User: The target is a nuclear transport factor 2 family protein from Euryarchaeota archaeon.
Target sequence: MASLKETHIRSLASARGMNVRSLSNDNKEAESMTKATTLVEDDLAKLGENLRRAELLGDVVVLGDVLASDFRGIGPRGFILTKEDWLAKHRTGDLKYEAFERREITVRTYGDAAIMTSRESAKAFYKGREVPGGDYRATHVFVRQEGGWRLAGIQLSPILPGI
Starting nanobody, numbered straight along the chain: QVQLQESGGGLVQAGGSLRLSCAASGSTSDIARMDWDRQAPGKQRELVATIEKGVPPIYADSVKGRFTISRDNAKNTVYLQMNSLKPEDTAVYYCNAAVVVPRGWSLDYWGQGTQVTVSS

In silico complex, binder last:
Amino acid sequence: MASLKETHIRSLASARGMNVRSLSNDNKEAESMTKATTLVEDDLAKLGENLRRAELLGDVVVLGDVLASDFRGIGPRGFILTKEDWLAKHRTGDLKYEAFERREITVRTYGDAAIMTSRESAKAFYKGREVPGGDYRATHVFVRQEGGWRLAGIQLSPILPGI
Amino acid sequence: QVQLQESGGGLVQAGGSLRLSCAASGSTSDIARMDWDRQAPGKQRELVATIEKGVPPIYADSVKGRFTISRDNAKNTVYLQMNSLKPEDTAVYYCNAAVVVPRGWSLDYWGQGTQVTVSS
Repeated sequence: MASLKETHIRSLASARGMNVRSLSNDNKEAESMTKATTLVEDDLAKLGENLRRAELLGDVVVLGDVLASDFRGIGPRGFILTKEDWLAKHRTGDLKYEAFERREITVRTYGDAAIMTSRESAKAFYKGREVPGGDYRATHVFVRQEGGWRLAGIQLSPILPGI
Repeated sequence: QVQLQESGGGLVQAGGSLRLSCAASGSTSDIARMDWDRQAPGKQRELVATIEKGVPPIYADSVKGRFTISRDNAKNTVYLQMNSLKPEDTAVYYCNAAVVVPRGWSLDYWGQGTQVTVSS
């Protein structure tokens, strides 16, 4: 990709009589900015997938590493969960997922913060009773801290049939 | 996992009082919120009062100042004190417990209900 871009840039610069170094520098700055944004988005996509797998598998070690110490989760009925509230049901083994998928992922970055929006679906059981199913619009708020990105908050809203 | 048993309903004259009880058993440590709902004949079930740890109780406008929800943690029991009862309060009263799980999902458990009848 970068190699093809550099070739096309040099060709265009020659046709216009422009300085290749100048055009190459401007393109490298633009590519560097685009590459930096892509790296952050890639990091957050990987973090999001780690979170999905950890939730699906009940992996409290990974969840504990990724959730910020002051994490707050807000569920579809407006209950507010702390980090410990979130981890506790996984530790007992009472919550079991059969499926957890995330689609329609978008990420917006704001310096040391990022907002991920997605569509989530899950099939899960608590002590053998199926949790209410369906699709949810999810908002994840990430913050950059020492050691990397952390999940600071989640809010879920139900997506009603026909949406 | 969670079982709820309501009691304390009955027939009462307008202006009288009743105290409903909802005893919870089973996995009660997971209960995040308990509600009293009611359903009059031909009407949809409506929320009457809510009790949740760390949050002030919430009441339906129609019962504010007349009803008080309270909890006895040692007995795993929630109460609804109903004062100044009106014929419009006639309904089956249901206890609900909400168990919250990770990601903020909730599971509702319902009692069988107790009849309250307020005569003119």
All structures here are computed models, and whether a mutation helps, harms or leaves binding unchanged was also judged by computation, not measured. The first variant has three mutations in CDR3: valine 101 to isoleucine, arginine 103 to glutamine and serine 106 to asparagine. How does it compare with the starting design?

Advisor: It is much less likely to bind, by the model, so the starting design remains the current lead. There, the binder's Arg103 forms a salt bridge with target Glu120 and packs against the target's Glu55, Trp86, Phe100 and Leu156. Val101 touches target Tyr126, while Ser106 hydrogen-bonds to target Arg77 and rests on target Phe79. The variant has no reliable predicted placement, so its new contacts can't be read. One likely factor is that glutamine has no charge to offer Glu120, but the three mutations came together and their shares are unknown.

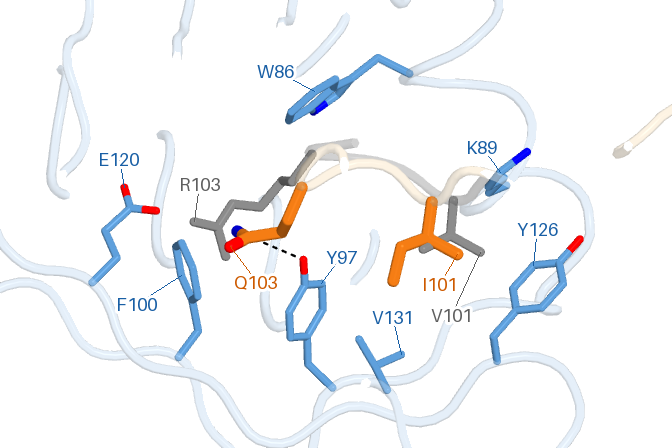
Close-up of arginine 103 to glutamine and valine 101 to isoleucine, with the old side chains in gray, the new ones in orange and target residues, including Trp86, Glu120 and Tyr126, in blue. Each close-up shows one of several predicted models, with close polar atoms joined by dashes; the text follows the consensus of the predictions, so the two can differ.

User: Next, still in CDR3: arginine 103 to serine, serine 106 to valine and tyrosine 109 to phenylalanine. Does that beat the current lead?

Advisor: No, it is inferior by the score, and the lead stays. Serine is short and uncharged, so it probably cannot replace Arg103's salt bridge with target Glu120 or its broad packing. Tyr109 had been lying against target Arg129, and Ser106 had been bonded to target Arg77. The model doesn't settle on a dependable pose for this variant, so the effect of each mutation stays open.

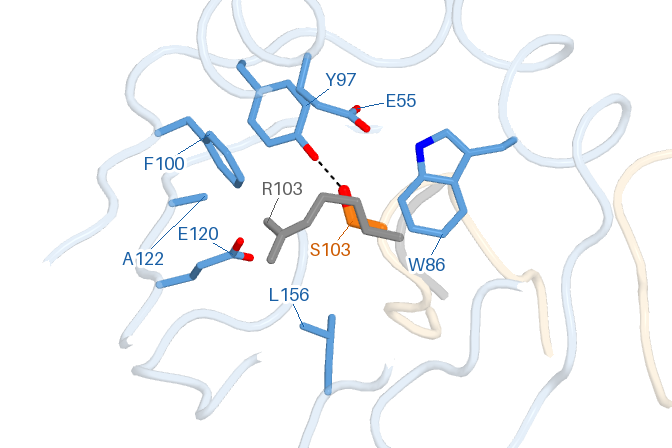
Close-up of arginine 103 to serine, with target residues including Glu55, Trp86, Phe100 and Glu120.

User: What if the current lead gets a single mutation, serine 106 to threonine?

Advisor: By the score it is on a par with the lead, which is therefore kept. Thr106 keeps the hydrogen bond to target Arg77 and the packing on target Phe79, and also packs against Arg77. Threonine is serine with one extra methyl group and the same hydroxyl, which probably explains why so little changes.

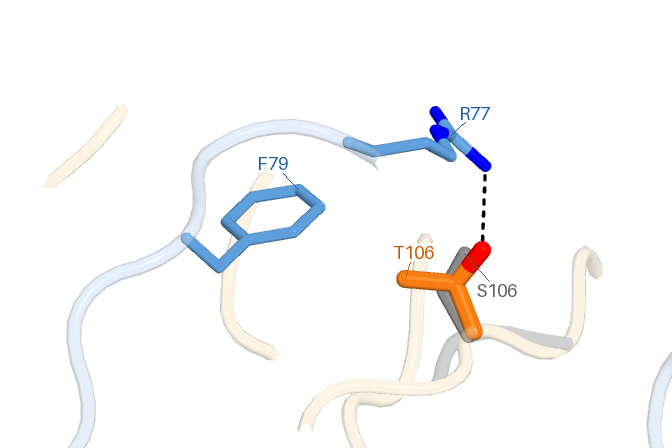
Close-up of serine 106 to threonine beside target Arg77 and Phe79.

User: Now one mutation in each CDR: serine 27 to alanine, glutamate 52 to aspartate and serine 106 to arginine. Where does this variant land?

Advisor: Far below the lead: it is much less likely to bind, by the model. In the lead, Ser27 hydrogen-bonds to target Lys127, Glu52 packs on target Phe79, and Ser106 bonds to target Arg77. The prediction is too uncertain to show what replaces these contacts. A plausible problem is arginine at 106, which brings a second positive charge close to target Arg77, though the other two mutations may contribute.

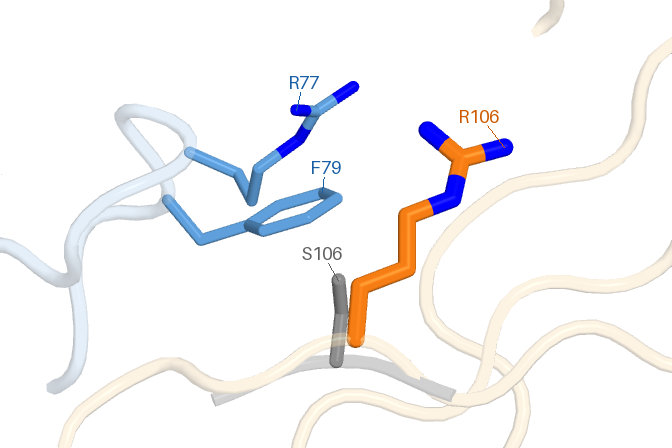
Close-up of serine 106 to arginine, with target Arg77 and Phe79.

User: Consider serine 27 to tyrosine in CDR1, with valine 100 to tyrosine and proline 102 to threonine in CDR3. Is that superior to the current lead?

Advisor: It is inferior by the score, so the lead holds. Val100 sits on the target's Phe79 and Leu81, Pro102 lies against its Lys89, His90 and Leu95, and Ser27 bonds to its Lys127. Tyrosine at 100 may be too bulky for the space a valine fills. Without a trustworthy pose, that remains a guess, and the three effects can't be separated.

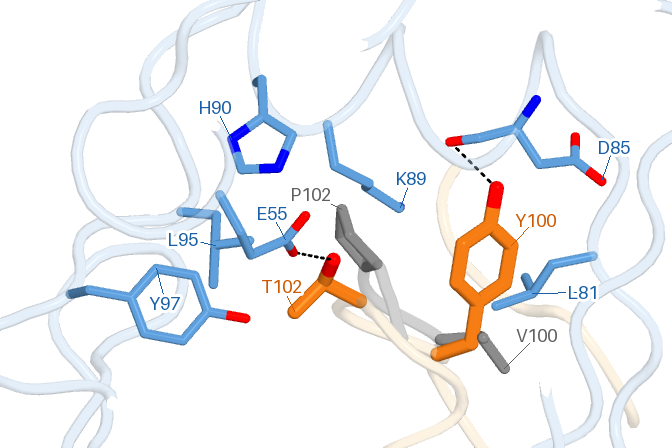
Close-up of proline 102 to threonine and valine 100 to tyrosine, with target residues including Leu81, Lys89, His90 and Leu95.

User: Then a set that looks milder on paper: aspartate 30 to glutamate in CDR1, with valine 99 to isoleucine and valine 101 to proline in CDR3. How does it fare?

Advisor: It is much less likely to bind, by the model, and is not carried forward. Asp30 forms salt bridges with target Lys89 and Lys127 and hydrogen-bonds to target Tyr126, which Val99 and Val101 also touch. Glutamate keeps the negative charge and isoleucine stays nonpolar, so proline, which stiffens the backbone, is a reasonable suspect. The new pose is not firm enough to confirm it.

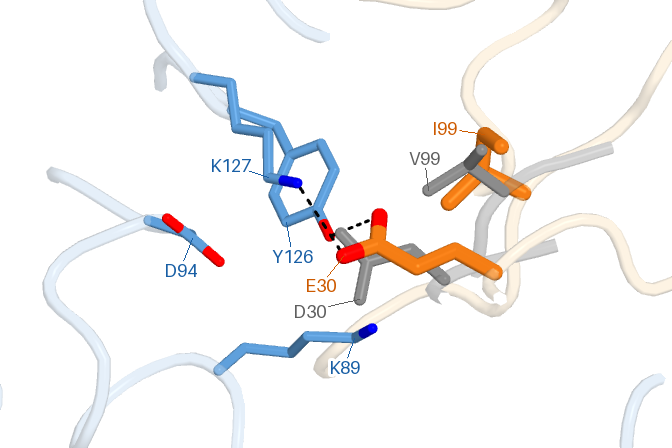
Close-up of aspartate 30 to glutamate and valine 99 to isoleucine, with target Lys89, Asp94, Tyr126 and Lys127.

User: What about three CDR3 mutations on the current lead: valine 100 to alanine, proline 102 to leucine and aspartate 108 to leucine?

Advisor: This variant is heavily inferior by the score, and the lead is unchanged. The lead's Asp108 makes a salt bridge with target Arg77, and its backbone hydrogen-bonds to target Arg129. Leucine has no charge for Arg77, which probably costs something. Alanine also offers less surface than Val100 had against target Phe79 and Leu81. With no well-defined interface predicted, the loss can't be divided among the three.

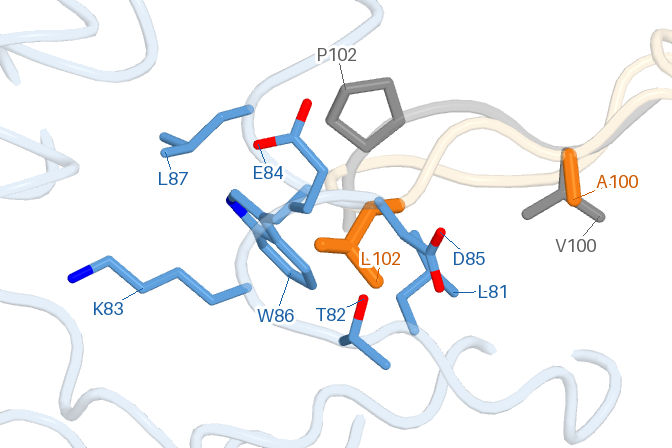
Close-up of proline 102 to leucine and valine 100 to alanine, the variant laid onto the earlier design's pose, with target residues including Leu81 and Trp86.

User: And aspartate 30 to histidine in CDR1, with proline 102 to leucine and glycine 104 to serine in CDR3?

Advisor: It is less likely to bind, by the model, so it is set aside. Asp30 is the negative partner of target Lys89 and Lys127, and histidine would not supply that negative charge, a likely handicap. Pro102 had been packing on the target's Lys89, His90 and Leu95, while Gly104 made only slight contact with the target. The model is unsure how this variant sits, so no single mutation can be blamed.

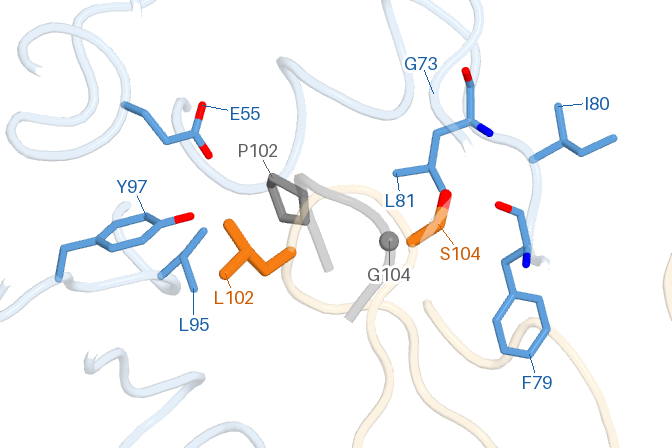
Close-up of proline 102 to leucine and glycine 104 to serine, the variant laid onto the earlier design's pose, with target residues including Phe79, Leu81 and Leu95.

User: Next, glutamate 52 to arginine in CDR2, with serine 106 to alanine and leucine 107 to phenylalanine in CDR3. Better or worse than the current lead?

Advisor: Superior by the score, so this variant becomes the current lead and all three mutations are carried forward. Phe107 keeps Leu107's contacts with the target's Tyr126, Arg129 and Val131 and adds Glu130 and Pro132, probably because its aromatic ring is larger. Ala106 gives up the hydrogen bond to target Arg77 but packs on it and on Phe79. Arg52 only grazes Phe79. Contacts from Gln1 and Tyr109 are lost, so the gain is not uniform, and it belongs to the set as a whole.

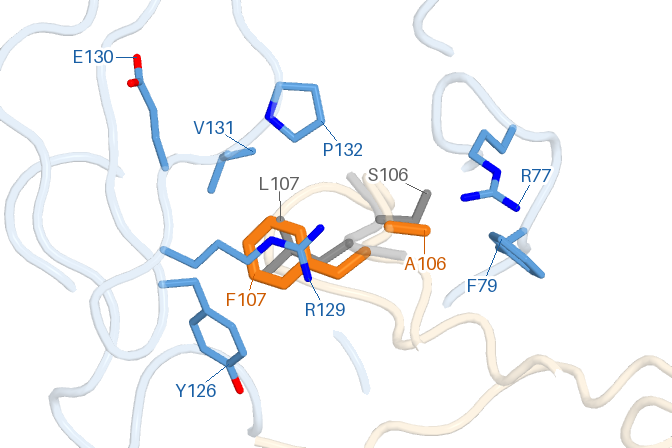
Close-up of leucine 107 to phenylalanine and serine 106 to alanine, with target residues including Arg77, Phe79, Tyr126 and Val131.

User: On that new lead, take alanine 32 to glycine and arginine 33 to serine in CDR1, plus valine 100 to isoleucine in CDR3. What does the model say?

Advisor: It says this variant is more likely to bind, so it takes over as the current lead with these mutations added. Arg33 had sat near target Arg77, like charge near like charge. Serine removes that probable repulsion and still packs on target Phe79. Ile100 also packs on Phe79, loses contact with Leu81, and gains a hydrogen bond from its backbone to target Lys89. Gly32 barely meets Phe79, but Arg52 now packs there. Asp30 loses its hydrogen bond to Tyr126. Again, the credit is shared.

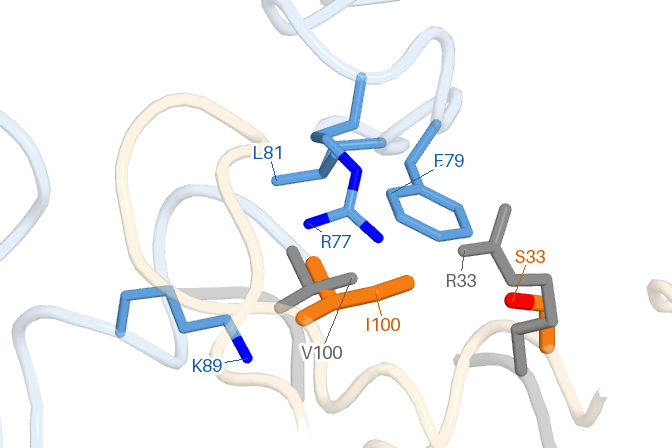
Close-up of valine 100 to isoleucine and arginine 33 to serine, with target Arg77, Phe79, Leu81 and Lys89.

User: Try arginine 103 to glutamine alone on the current lead. Does it help or hurt?

Advisor: It hurts: the variant is inferior by the score, and Arg103 stays. Because this mutation is alone, the drop can be assigned to it. Gln103 gains hydrogen bonds to target Glu55 and His90 and packs on Trp86. In exchange it gives up the salt bridge with target Glu120 and the packing on Phe100 and Leu156. The likely reason is that the new polar contacts don't make up for the lost charge pairing.

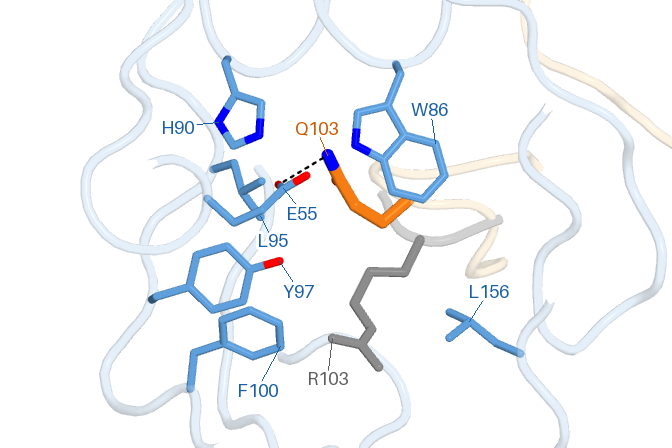
Close-up of arginine 103 to glutamine, with target residues including Glu55, Trp86, His90, Phe100 and Leu156.

User: Now three larger side chains in CDR3: alanine 98 to tyrosine, proline 102 to tyrosine and glycine 104 to histidine. How do they do on the current lead?

Advisor: Badly: the variant is much less likely to bind, by the model. In the lead, Ala98 packs on target Phe79, Pro102 meets the target's Lys89, Leu95 and Tyr126, and Gly104 lies close to the surface with little real contact. Three added rings may simply crowd this loop. The predicted placement is too vague to show which one matters most.

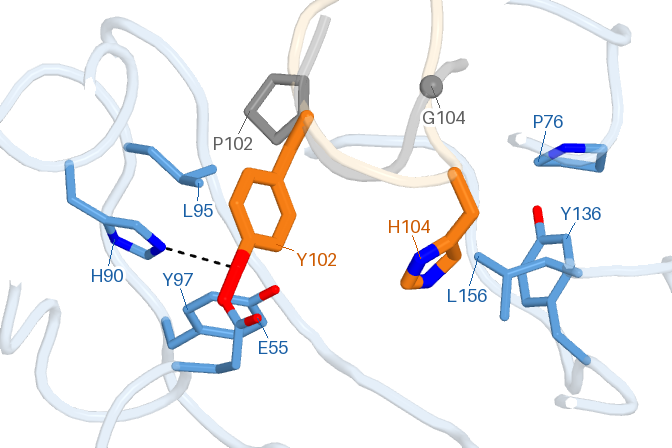
Close-up of proline 102 to tyrosine and glycine 104 to histidine, with target residues including Glu55, Leu95, Tyr97 and Tyr136.

User: What about arginine 103 to glutamine again, now with glycine 104 to serine and tyrosine 109 to arginine?

Advisor: It falls far short of the lead by the score. Glutamine 103 was already predicted to be a step down by itself, as it loses the salt bridge with target Glu120. The drop here is larger, so the companions may add to it. Arginine at 109, for instance, would put positive charge near target Arg129. No clear interface emerges to test that.

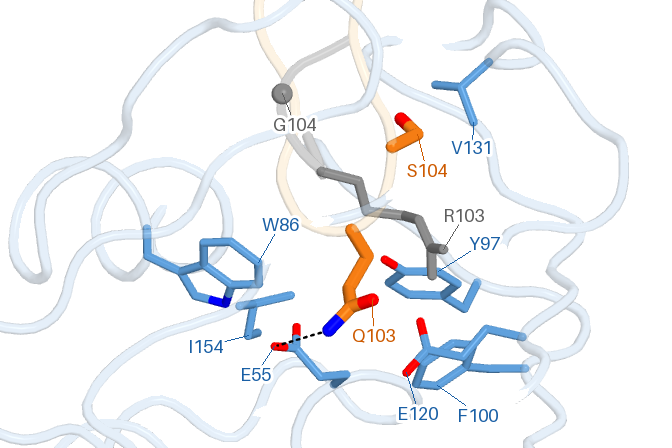
Close-up of arginine 103 to glutamine and glycine 104 to serine, with target residues including Trp86, Phe100, Glu120 and Val131.

User: Then glycine 32 back to alanine, with aspartate 108 to tyrosine and tyrosine 109 to arginine. Does the current lead survive?

Advisor: It does, since this variant is much less likely to bind, by the model. Asp108 holds a salt bridge with target Arg77, and Tyr109 lightly touches target Arg129. The mutations remove a negative charge and add a positive one beside two target arginines, which is probably unfavorable. Gly32 had little contact to lose. The pose is unreliable and the mutations are bundled, so that is as far as the explanation goes.

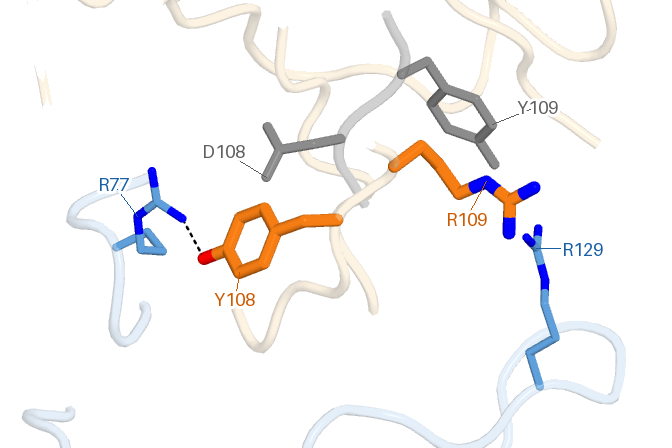
Close-up of aspartate 108 to tyrosine and tyrosine 109 to arginine, with target Arg77 and Arg129.

User: Glycine 104 to tyrosine, by itself. Where does that leave the variant?

Advisor: Greatly inferior by the score, even though the modelled contacts look richer. Tyr104 packs on the target's Tyr97, Ala122, Val131 and Tyr136, where glycine made little contact. Ser27 and Asp30 also gain hydrogen bonds to target Lys127 and Tyr126. The only listed loss is Arg103's packing on Leu156. The contacts therefore don't explain the result, though the strain of fitting a large ring in place of glycine is one possibility.

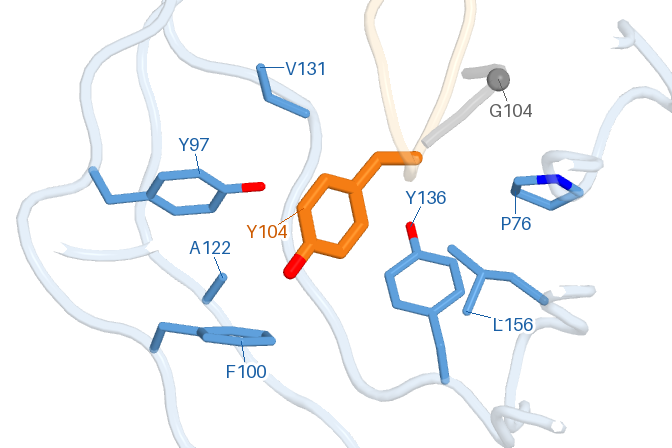
Close-up of glycine 104 to tyrosine, the old binder laid onto the new pose, with target residues including Tyr97, Ala122, Val131 and Tyr136.

User: And tryptophan 105 to leucine, also alone, on the current lead?

Advisor: That variant is superior by the score and becomes the current lead, with Leu105 carried forward. The contact list alone would not suggest it. Trp105 packed on the target's Pro76, Arg77, Val131, Pro132, Tyr136 and Pro158, and hydrogen-bonded to Tyr136 and the backbone of Pro132. Leu105 keeps only Pro76, Val131 and Tyr136. Elsewhere, Arg52's side chain gains a hydrogen bond to the backbone of target Arg77. Perhaps a compact nonpolar side chain is enough for this mostly nonpolar patch.

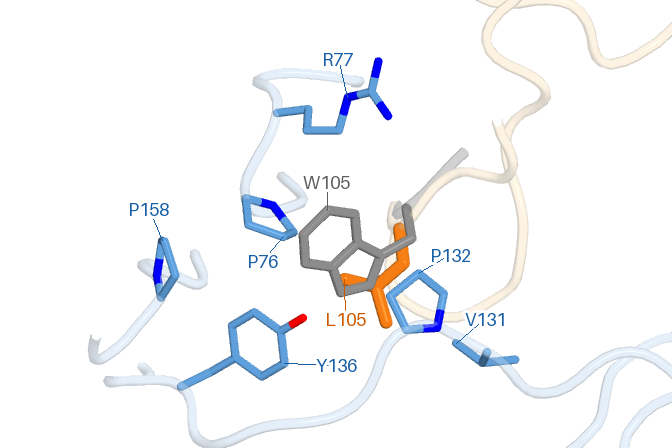
Close-up of tryptophan 105 to leucine, with target residues including Pro76, Val131, Pro132 and Tyr136.

User: Next, isoleucine 100 to tyrosine alone. Is it an improvement on the current lead?

Advisor: No, it is much less likely to bind, by the model, and Ile100 is kept. Yet Tyr100 still packs on target Phe79 and Leu81, and its backbone still hydrogen-bonds to target Lys89. Asp30 even gains a hydrogen bond to target Tyr126, while Ala106 loses its packing on Arg77. Those changes hardly account for so large a drop. Tyrosine's extra bulk and polar hydroxyl may suit this nonpolar spot poorly.

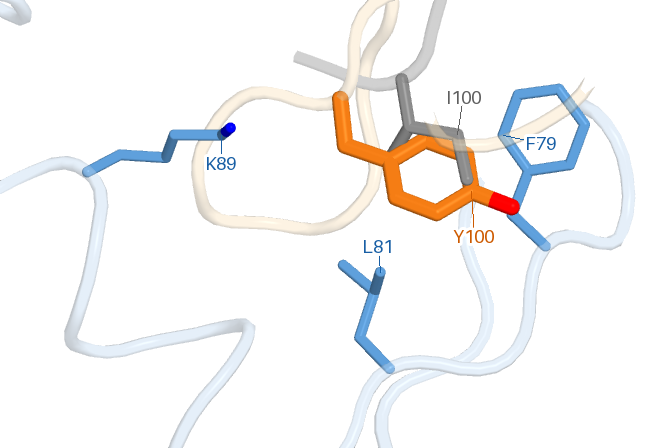
Close-up of isoleucine 100 to tyrosine, with target Phe79, Leu81 and Lys89.

User: Which design is best overall, and what does it carry?

Advisor: The best is the lead that gained leucine 105. Relative to the start, it has glycine 32, serine 33, arginine 52, isoleucine 100, leucine 105, alanine 106 and phenylalanine 107. By the model, it is far more likely to bind than the starting design.
Final nanobody: QVQLQESGGGLVQAGGSLRLSCAASGSTSDIGSMDWDRQAPGKQRELVATIRKGVPPIYADSVKGRFTISRDNAKNTVYLQMNSLKPEDTAVYYCNAAVIVPRGLAFDYWGQGTQVTVSS

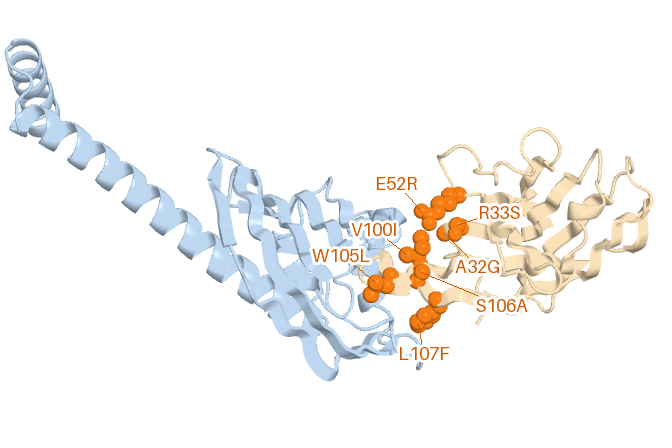
The whole final complex, with the target in pale blue, the binder in pale orange and the side chains that differ from the start as orange spheres.

User: So what does this target want from a binder?

Advisor: The predictions favor an interface carried mainly by CDR3, with support from CDR1 and CDR2. The clearest lessons come from single mutations. Position 103 wants arginine, long and positively charged, facing target Glu120 and packing on Trp86, Phe100 and Leu156; glutamine alone was predicted to be worse. Position 100 wants a medium-sized nonpolar side chain against target Phe79 and Leu81, not tyrosine. Position 104 is best left as glycine, since tyrosine scored far worse despite more contacts. At 105, leucine is favored over tryptophan.

Other lessons are less certain because the mutations came in groups. Small side chains seem to suit 106: threonine matched serine, and alanine arrived in a winning set, while asparagine, valine and arginine appeared only in losing ones. Phenylalanine 107, against target Tyr126, Arg129 and Val131, also came with a winning set, as did arginine 52, serine 33 and glycine 32. Aspartates 30 and 108 offer negative charge to target Lys89 and Arg77, and every set that replaced either one lost, even the one with glutamate at 30. Proline 102 and tyrosine 109 also look worth keeping.

What to avoid, then, is losing the charge pairs, putting positive charge beside target Arg77 or Arg129, and forcing bulk into 100 or 104. Arginine 52 shows that the charge warning is not absolute: its side chain bonds to the backbone of Arg77 in the best design. Nor is a longer contact list a safe guide, as positions 104 and 105 both show.